Reshaping a minibinder against a DUF1643 domain-containing protein

A proline in a surface loop marks the middle of this site on the DUF1643 domain-containing protein of an Acidimicrobiales bacterium. Around it lie acidic side chains, exposed backbone and a hydrophobic stretch near the C-terminus. All structures and binding effects described here were predicted by computer, and none is an experimental finding.

Target sequence: MTQLDPRADTVTWGEYGGSYSADGRYRWSYEHAIGDGSTTICWVGLHPATGDSAGRRRPTLQRMVDRSLDLGFGRVVLVNLFSWRCDDFTALAAAAASGEDVVGAETDERIAGAVERSDRAVAAWGGKGDFLDRGRLVAERFGPFECLGTTVSGQPRQPLYVPAAVELIPYLP

Starting binder, 64 residues: SLKDKPIDDMTDEELIQAHKEIMAKDAEAAKKGAENFTPDDKEVHRRMFHIEKAMRRRGLGLDQ

Predicted complex (target, then binder):
Amino acid sequence: MTQLDPRADTVTWGEYGGSYSADGRYRWSYEHAIGDGSTTICWVGLHPATGDSAGRRRPTLQRMVDRSLDLGFGRVVLVNLFSWRCDDFTALAAAAASGEDVVGAETDERIAGAVERSDRAVAAWGGKGDFLDRGRLVAERFGPFECLGTTVSGQPRQPLYVPAAVELIPYLP
Amino acid sequence: SLKDKPIDDMTDEELIQAHKEIMAKDAEAAKKGAENFTPDDKEVHRRMFHIEKAMRRRGLGLDQ
Repeated sequence: MTQLDPRADTVTWGEYGGSYSADGRYRWSYEHAIGDGSTTICWVGLHPATGDSAGRRRPTLQRMVDRSLDLGFGRVVLVNLFSWRCDDFTALAAAAASGEDVVGAETDERIAGAVERSDRAVAAWGGKGDFLDRGRLVAERFGPFECLGTTVSGQPRQPLYVPAAVELIPYLP
Repeated sequence: SLKDKPIDDMTDEELIQAHKEIMAKDAEAAKKGAENFTPDDKEVHRRMFHIEKAMRRRGLGLDQ
């Protein structure tokens, strides 16, 4: 028996602790028990990756989990500015240009729910948060957030390239 | 003072007042830049997060 396997101990809807639209085009949220702590942290990213699964976390999600464990949280919630599932910003922008609703109808409600059930919330969507003005709108409506620092344009950094020693600070948009 | 009162114990009026007070403290701290926040400044910011959540839950406006 794997000691403290989150998949074995977690009741989720969706195979990977994720909540998806019926057609699979959107991931509304990702949520997992990660440790024994009683508190929850919410991360707000840019858009869901297509490669996260119960057996595999892409590097950005793994960095969020690792930092959350180091801070003593027992549960992570990940929501995004855009719920459209895609591999990169070029694909997100192309989908928007072709007329797709890349934000997704449930996205703001899911951000609200994630914030509501979390003890801390981190803005982590990176420099592309200005796309469709989403970063400003989310920060205004659901803040105040913390972050891992800001880009030169004032957007909160996403965790992939932030050194592990960097502490969370207030996000002051 | 309201700074130590549990948020769930506050009346709506107390919560609106606590929000005004904590926003003023957060705005004063913001003048030094986020990287210069002391641990106390960070705790004010975290408490402001919870106050604003409670106001949204109760349907209270976040304006002054």

Below, residues numbered above 100 belong to the target and all others to the binder. At the start, the binder's second helix laid H45, M48, F49 and E52 against that proline, P144, while K53, R56 and R57 met the region around E116 and F142. A34 and F37, in the binder's loop, covered the hydrophobic stretch of I169, P170 and L172. Each design was made from the best one so far, called the working design.

For H45→L + R46→W + R57→V, the predicted change in binding was a large decrease. H45 had hydrogen-bonded to the F145 backbone, and R46 and R57 had formed salt bridges with E146 and E116. The variant could not be placed reliably, plausibly because hydrophobic side chains cannot replace these polar links.

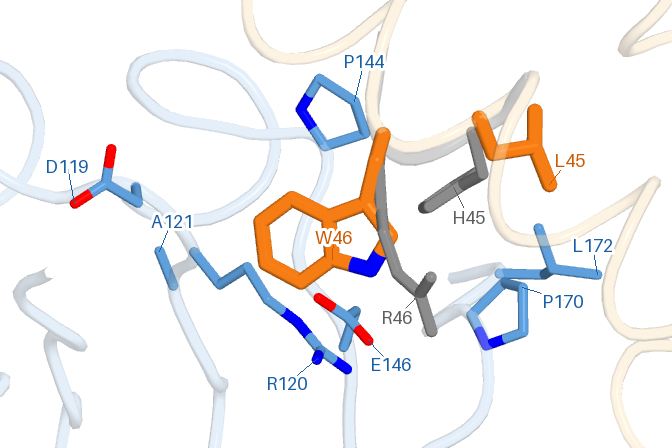
H45→L and R46→W are overlaid on the earlier pose near R120, P144 and E146, with old side chains gray, new ones orange and target residues blue. These views use one predicted model apiece and draw its polar contacts as dashes; a bond that most other predictions lack is treated as absent in the text.

Under K53→Y + R56→Y, modelled binding was far worse. K53 had donated hydrogen bonds to the backbone of V115, E116 and S118, and R56 to that of R141 and G143. Flexible, positive side chains suit such carbonyl oxygens, which rigid tyrosines may have been unable to reach. No dependable pose emerged.

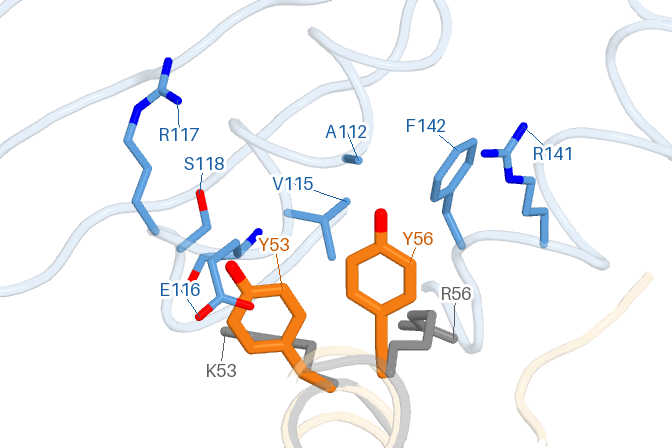
K53→Y and R56→Y are overlaid on the earlier pose beside V115, E116, R141 and F142.

In silico, A30→S + K42→R lowered affinity. Position 30, in the first helix, still only grazed L172, and arginine kept the lysine's salt bridge with E167. The contacts did not explain the loss.

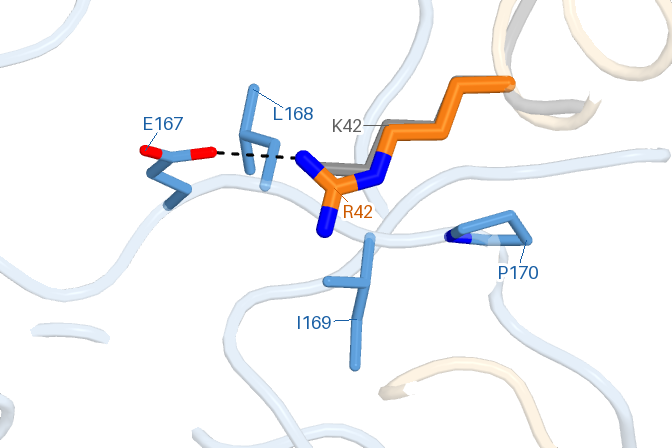
K42→R is shown with E167, I169 and P170.

F49→N + R56→I was predicted to make the binder bind far worse. F49 had rested on V115, R120, A121 and P144, a surface that small, polar asparagine would cover poorly, and isoleucine could not make the side-chain hydrogen bonds of R56. The variant's position on the target was uncertain.

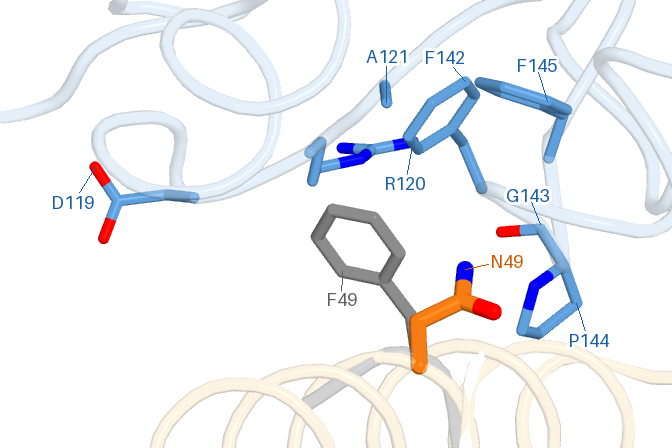
F49→N is overlaid on the earlier pose near R120, A121 and P144.

The A30→S + F49→W + R56→Q variant's computed affinity was far lower than the working design's. It too lacked a credible pose. Tryptophan may have been too bulky for the phenylalanine's place, and glutamine lacked arginine's reach and charge, but their effects could not be separated.

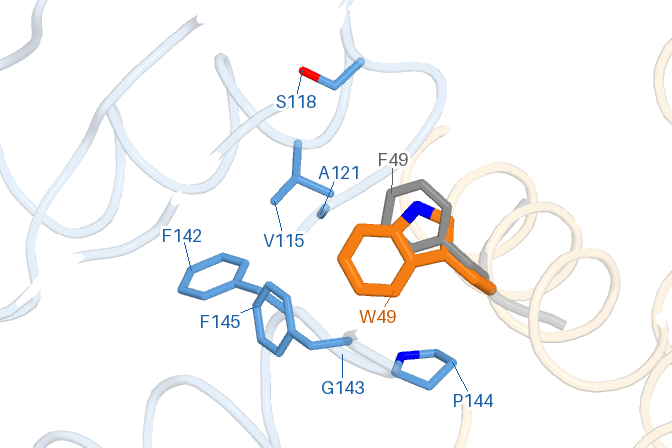
F49→W is overlaid on the earlier pose near V115, A121 and P144.

With E35→A + F37→W + E52→R, the predicted hold on the target was tighter. Position 35 lost a marginal contact with I169, while the larger ring of W37 reached I169 as well as P170 and L172. E52 had merely leaned on P144, whereas R52 hydrogen-bonded to the backbone of E140 and G143, whose carbonyls suit a donor better than an acid. Nearby, A34 left the hydrophobic stretch, A30 and H45 settled against L172, and F49 added D119. No mutation could be credited alone, and together they became the working design.

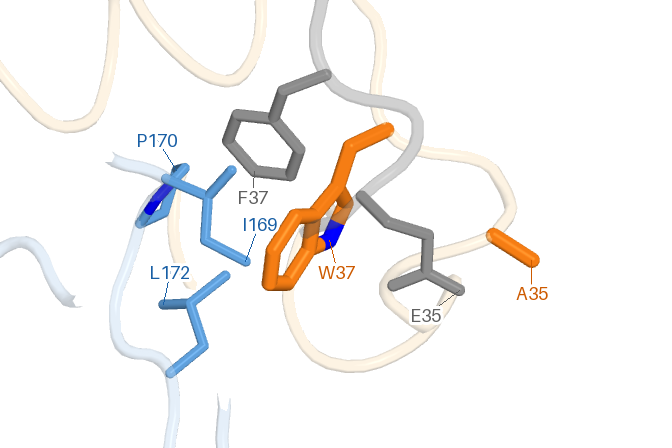
F37→W and E35→A are shown with I169, P170 and L172.

The computed result of R52→F + R57→K was a large decrease in binding, with no trustworthy pose. Phenylalanine could not make the backbone hydrogen bonds of R52. Lysine preserved the charge at 57, though its shorter side chain might have met E116 less well.

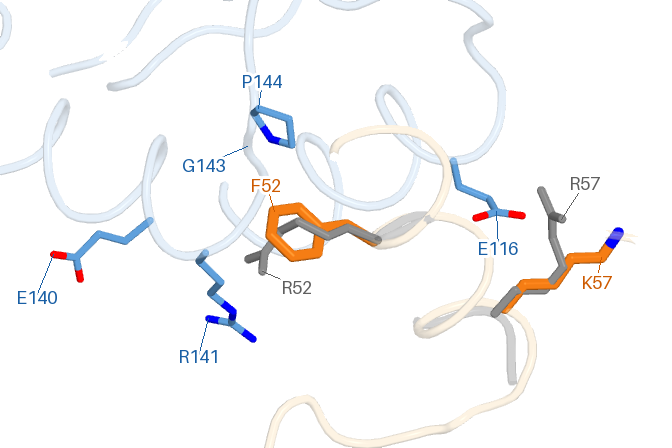
R52→F and R57→K are overlaid on the earlier pose near E116, E140 and G143.

Under A30→V + W37→M + F49→H, predicted binding was far worse. V30 only brushed L172, and M37 missed I169. H49 kept P144 and hydrogen-bonded to the S118 backbone, but gave up the packing on V115, D119, R120 and A121. H45 also left L172, and R52 lost its bond to E140. One new hydrogen bond apparently could not repay so much lost contact.

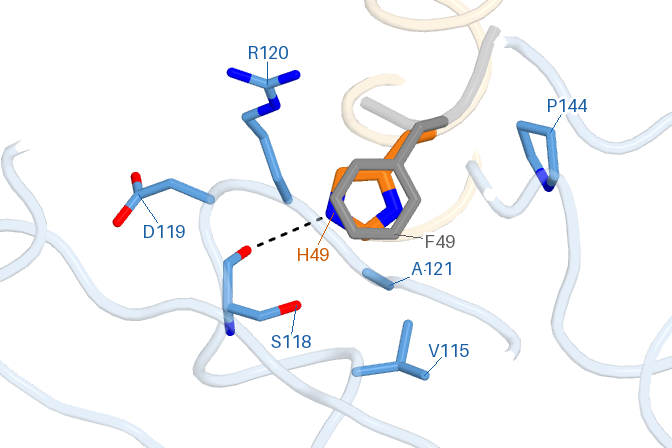
F49→H is shown with V115, S118, R120, A121 and P144.

In silico, D26→Q + H50→E reduced affinity. Position 26 stayed at the fringe of L172. H50 had lain against D119 and hydrogen-bonded to its backbone, whereas E50 hardly reached it, perhaps because the two acids repelled each other. Packing by A30, W37 and K42 on the hydrophobic stretch also thinned.

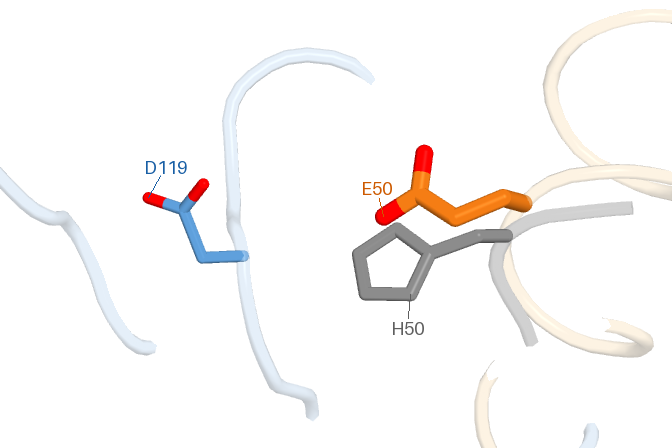
H50→E is shown with D119.

K42→R + R58→E made the binder bind far worse in the model. In the working design K42 lay against P170, as did its replacement, and position 58 had no stable contact either way. H45 slipped off L172, but that hardly explained so large a loss. Reversing a charge near an acidic site may have contributed.

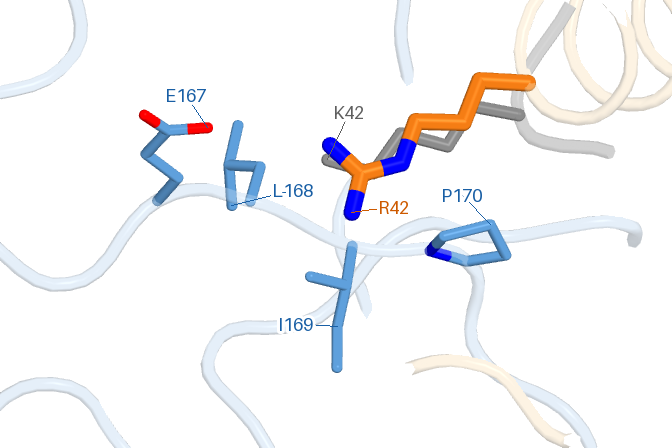
K42→R is shown with E167, I169 and P170.

The A34→P + M48→L variant's predicted affinity was higher than the working design's. Neither residue at 34 made lasting target contact, L48 lay on P144 as methionine had, and R52 gained packing on G143. Proline may have stiffened the loop, and leucine may have offered P144 a less flexible partner, though the contacts changed too little to tell. Both mutations were carried into the working design.

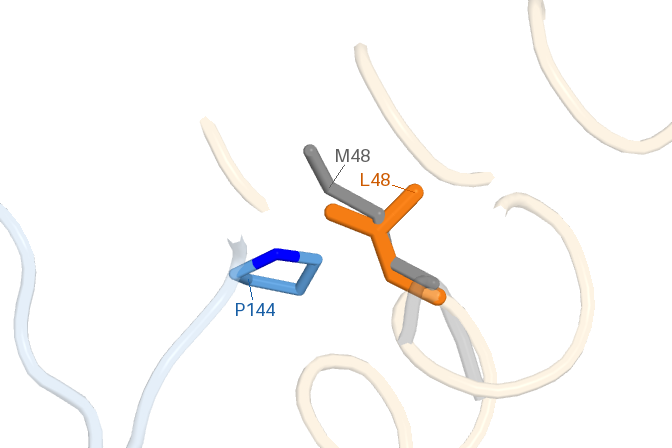
M48→L is shown with P144.

With A29→Y + F49→E, the modelled hold was far looser, and the pose was unresolved. A29 had only skimmed L172. Glutamate at 49 would put a negative charge on a largely nonpolar surface beside D119, which seemed the likelier cause.

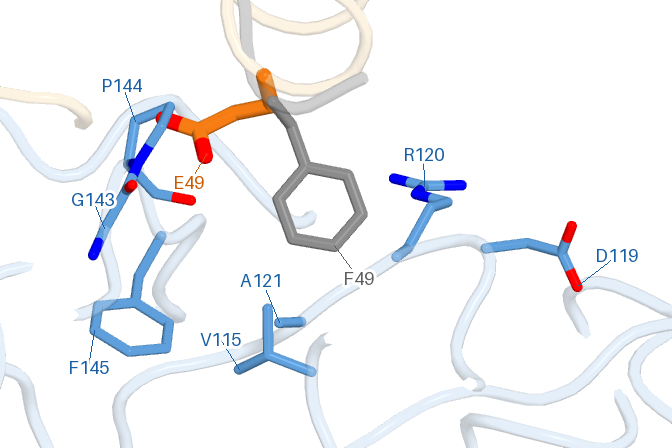
F49→E is overlaid on the earlier pose near V115, D119, A121 and P144.

For D26→N + R56→S + R57→V, the predicted change was a large decrease in binding. N26 lost a faint contact with L172. S56 hydrogen-bonded to E116 in place of arginine's contacts with R141 and F142, and V57 touched E116 without a salt bridge. P34 gained L172, but W37, K42 and H45 lost packing on that stretch. The short side chains probably anchored the helix end less firmly.

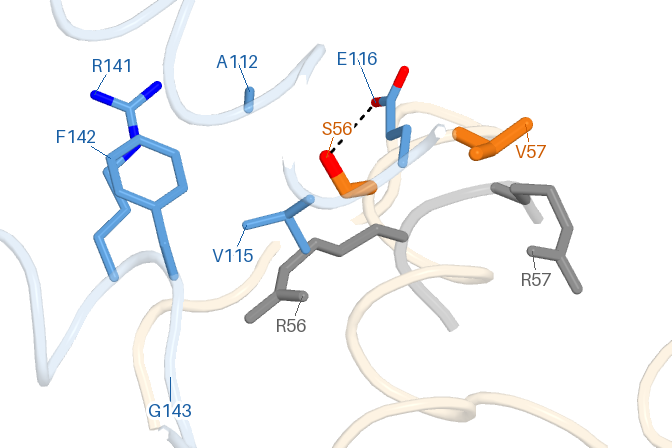
R56→S and R57→V are shown with E116, R141 and F142.

Under R46→G + R57→L, computed binding was worse. Glycine removed the like-charge pairing with R120, but also the salt bridge to E146, and it tends to destabilize helices. L57 only lay against E116. R56 gained a hydrogen bond to the F142 backbone, while K53 lost its packing on V115 and its bond to E116. The salt bridges seemed to be worth more than the relief from repulsion.

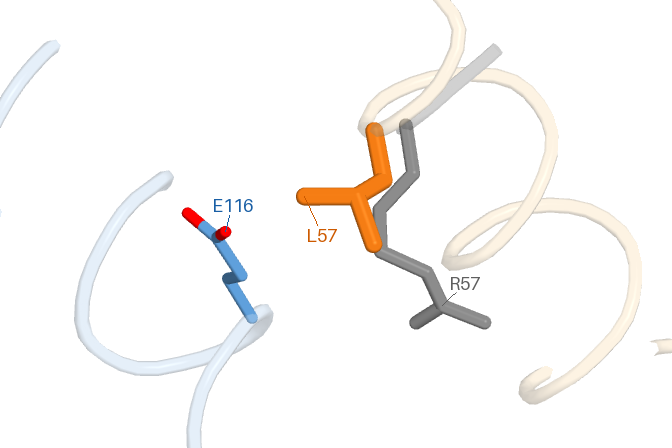
R57→L is shown with E116.

In silico, D26→Q + R46→Y weakened affinity. Q26 packed on L172, Y46 lay against R120 and hydrogen-bonded to it, and R56 bonded to the F142 backbone. However, the E146 salt bridge disappeared, A30 and H45 left L172, and R52 let go of E140. Those losses evidently outweighed the new contacts.

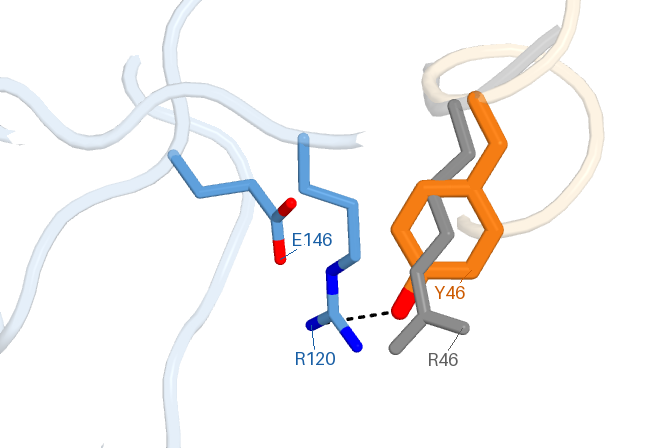
R46→Y is shown with R120 and E146.

P34→A + W37→S was predicted to leave binding about the same. Serine kept only P170 of the tryptophan's partners, and H45 lost L172, but A34 moved onto I169 and L172. This suggested that the loop could cover the stretch in more than one way. The working design kept P34 and W37.

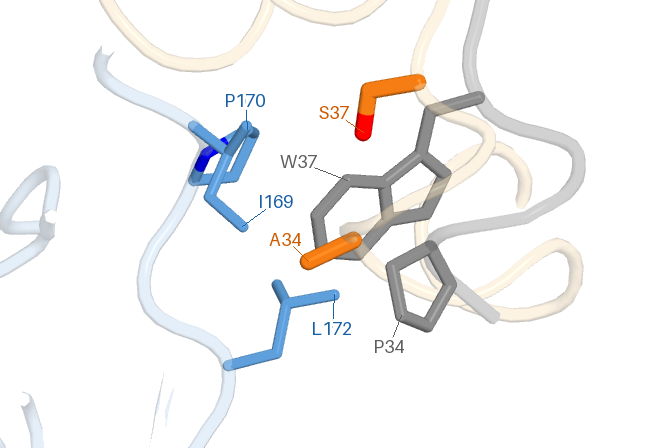
P34→A and W37→S are shown with I169, P170 and L172.

The K42→E + F49→I variant's computed affinity was far lower than the working design's, and it could not be positioned with confidence. K42 had rested on P170, and an acid there might be repelled by nearby E167. Isoleucine was hydrophobic, but its branched shape may not have replaced the flat ring of F49.

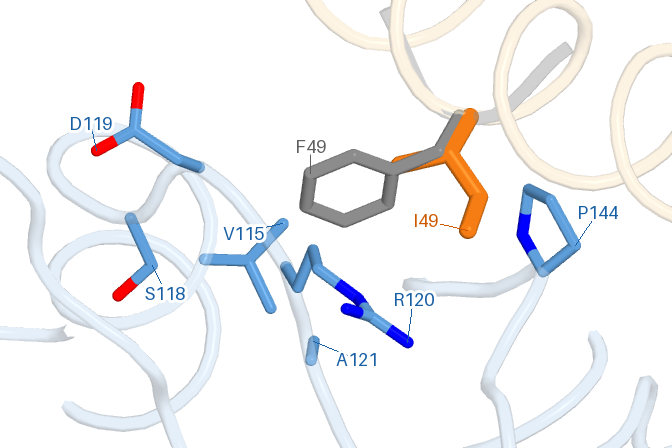
F49→I is overlaid on the earlier pose near V115, R120, A121 and P144.

With A30→S + H50→S + R56→L, the predicted hold was far looser. No reliable pose was found. The mutations put at risk the packing of A30 on L172, the contact of H50 with D119 and the hydrogen bond from R56 to R141, which leucine's side chain could not make.

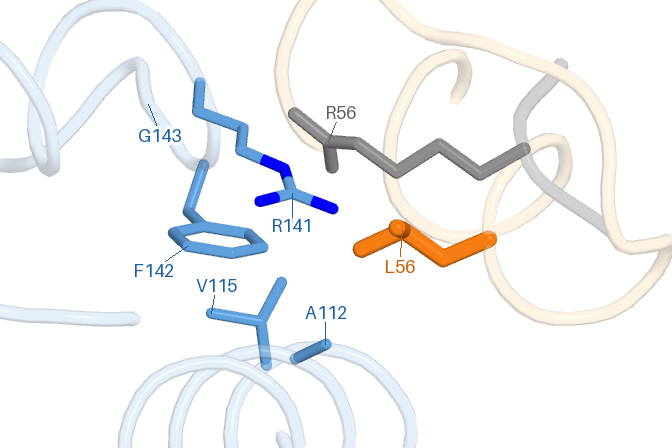
R56→L is overlaid on the earlier pose near V115, R141 and F142.

The best design overall carried A34→P + E35→A + F37→W + M48→L + E52→R. It was predicted to bind better than the start, with a confidently modelled interface.

Final sequence: SLKDKPIDDMTDEELIQAHKEIMAKDAEAAKKGPANWTPDDKEVHRRLFHIRKAMRRRGLGLDQ

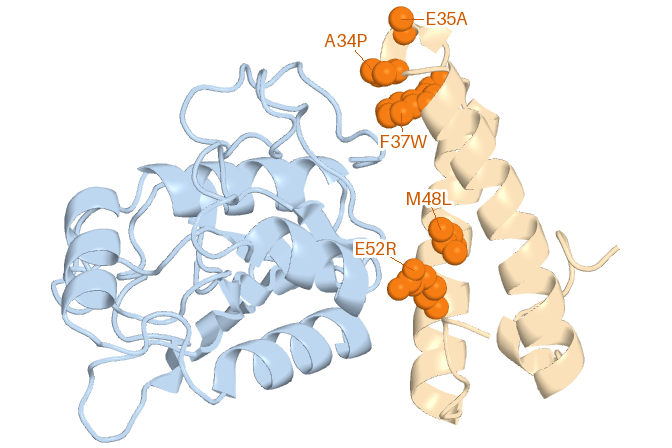
The final complex is shown with the target pale blue, the binder pale orange and the side chains that differ from the start as orange spheres.

The predictions favored a nonpolar center ringed by hydrogen-bond donors and positive charges. In the center, they favored phenylalanine at 49 against V115, A121 and P144, with L48 and H45 also on the proline. Around it, they favored R52, K53 and R56 reaching target backbone, H50 at D119, and R46 and R57 paired with E146 and E116. The I169, P170 and L172 stretch suited hydrophobic cover, from W37 or from A34, with lysine preferred to arginine at 42.

The predictions disfavored every design that replaced F49 or R56, as well as those that gave up the salt bridges at 46 or 57 or introduced acids near this already acidic site. Because the mutations always came in groups, these preferences remain inferences about the individual positions.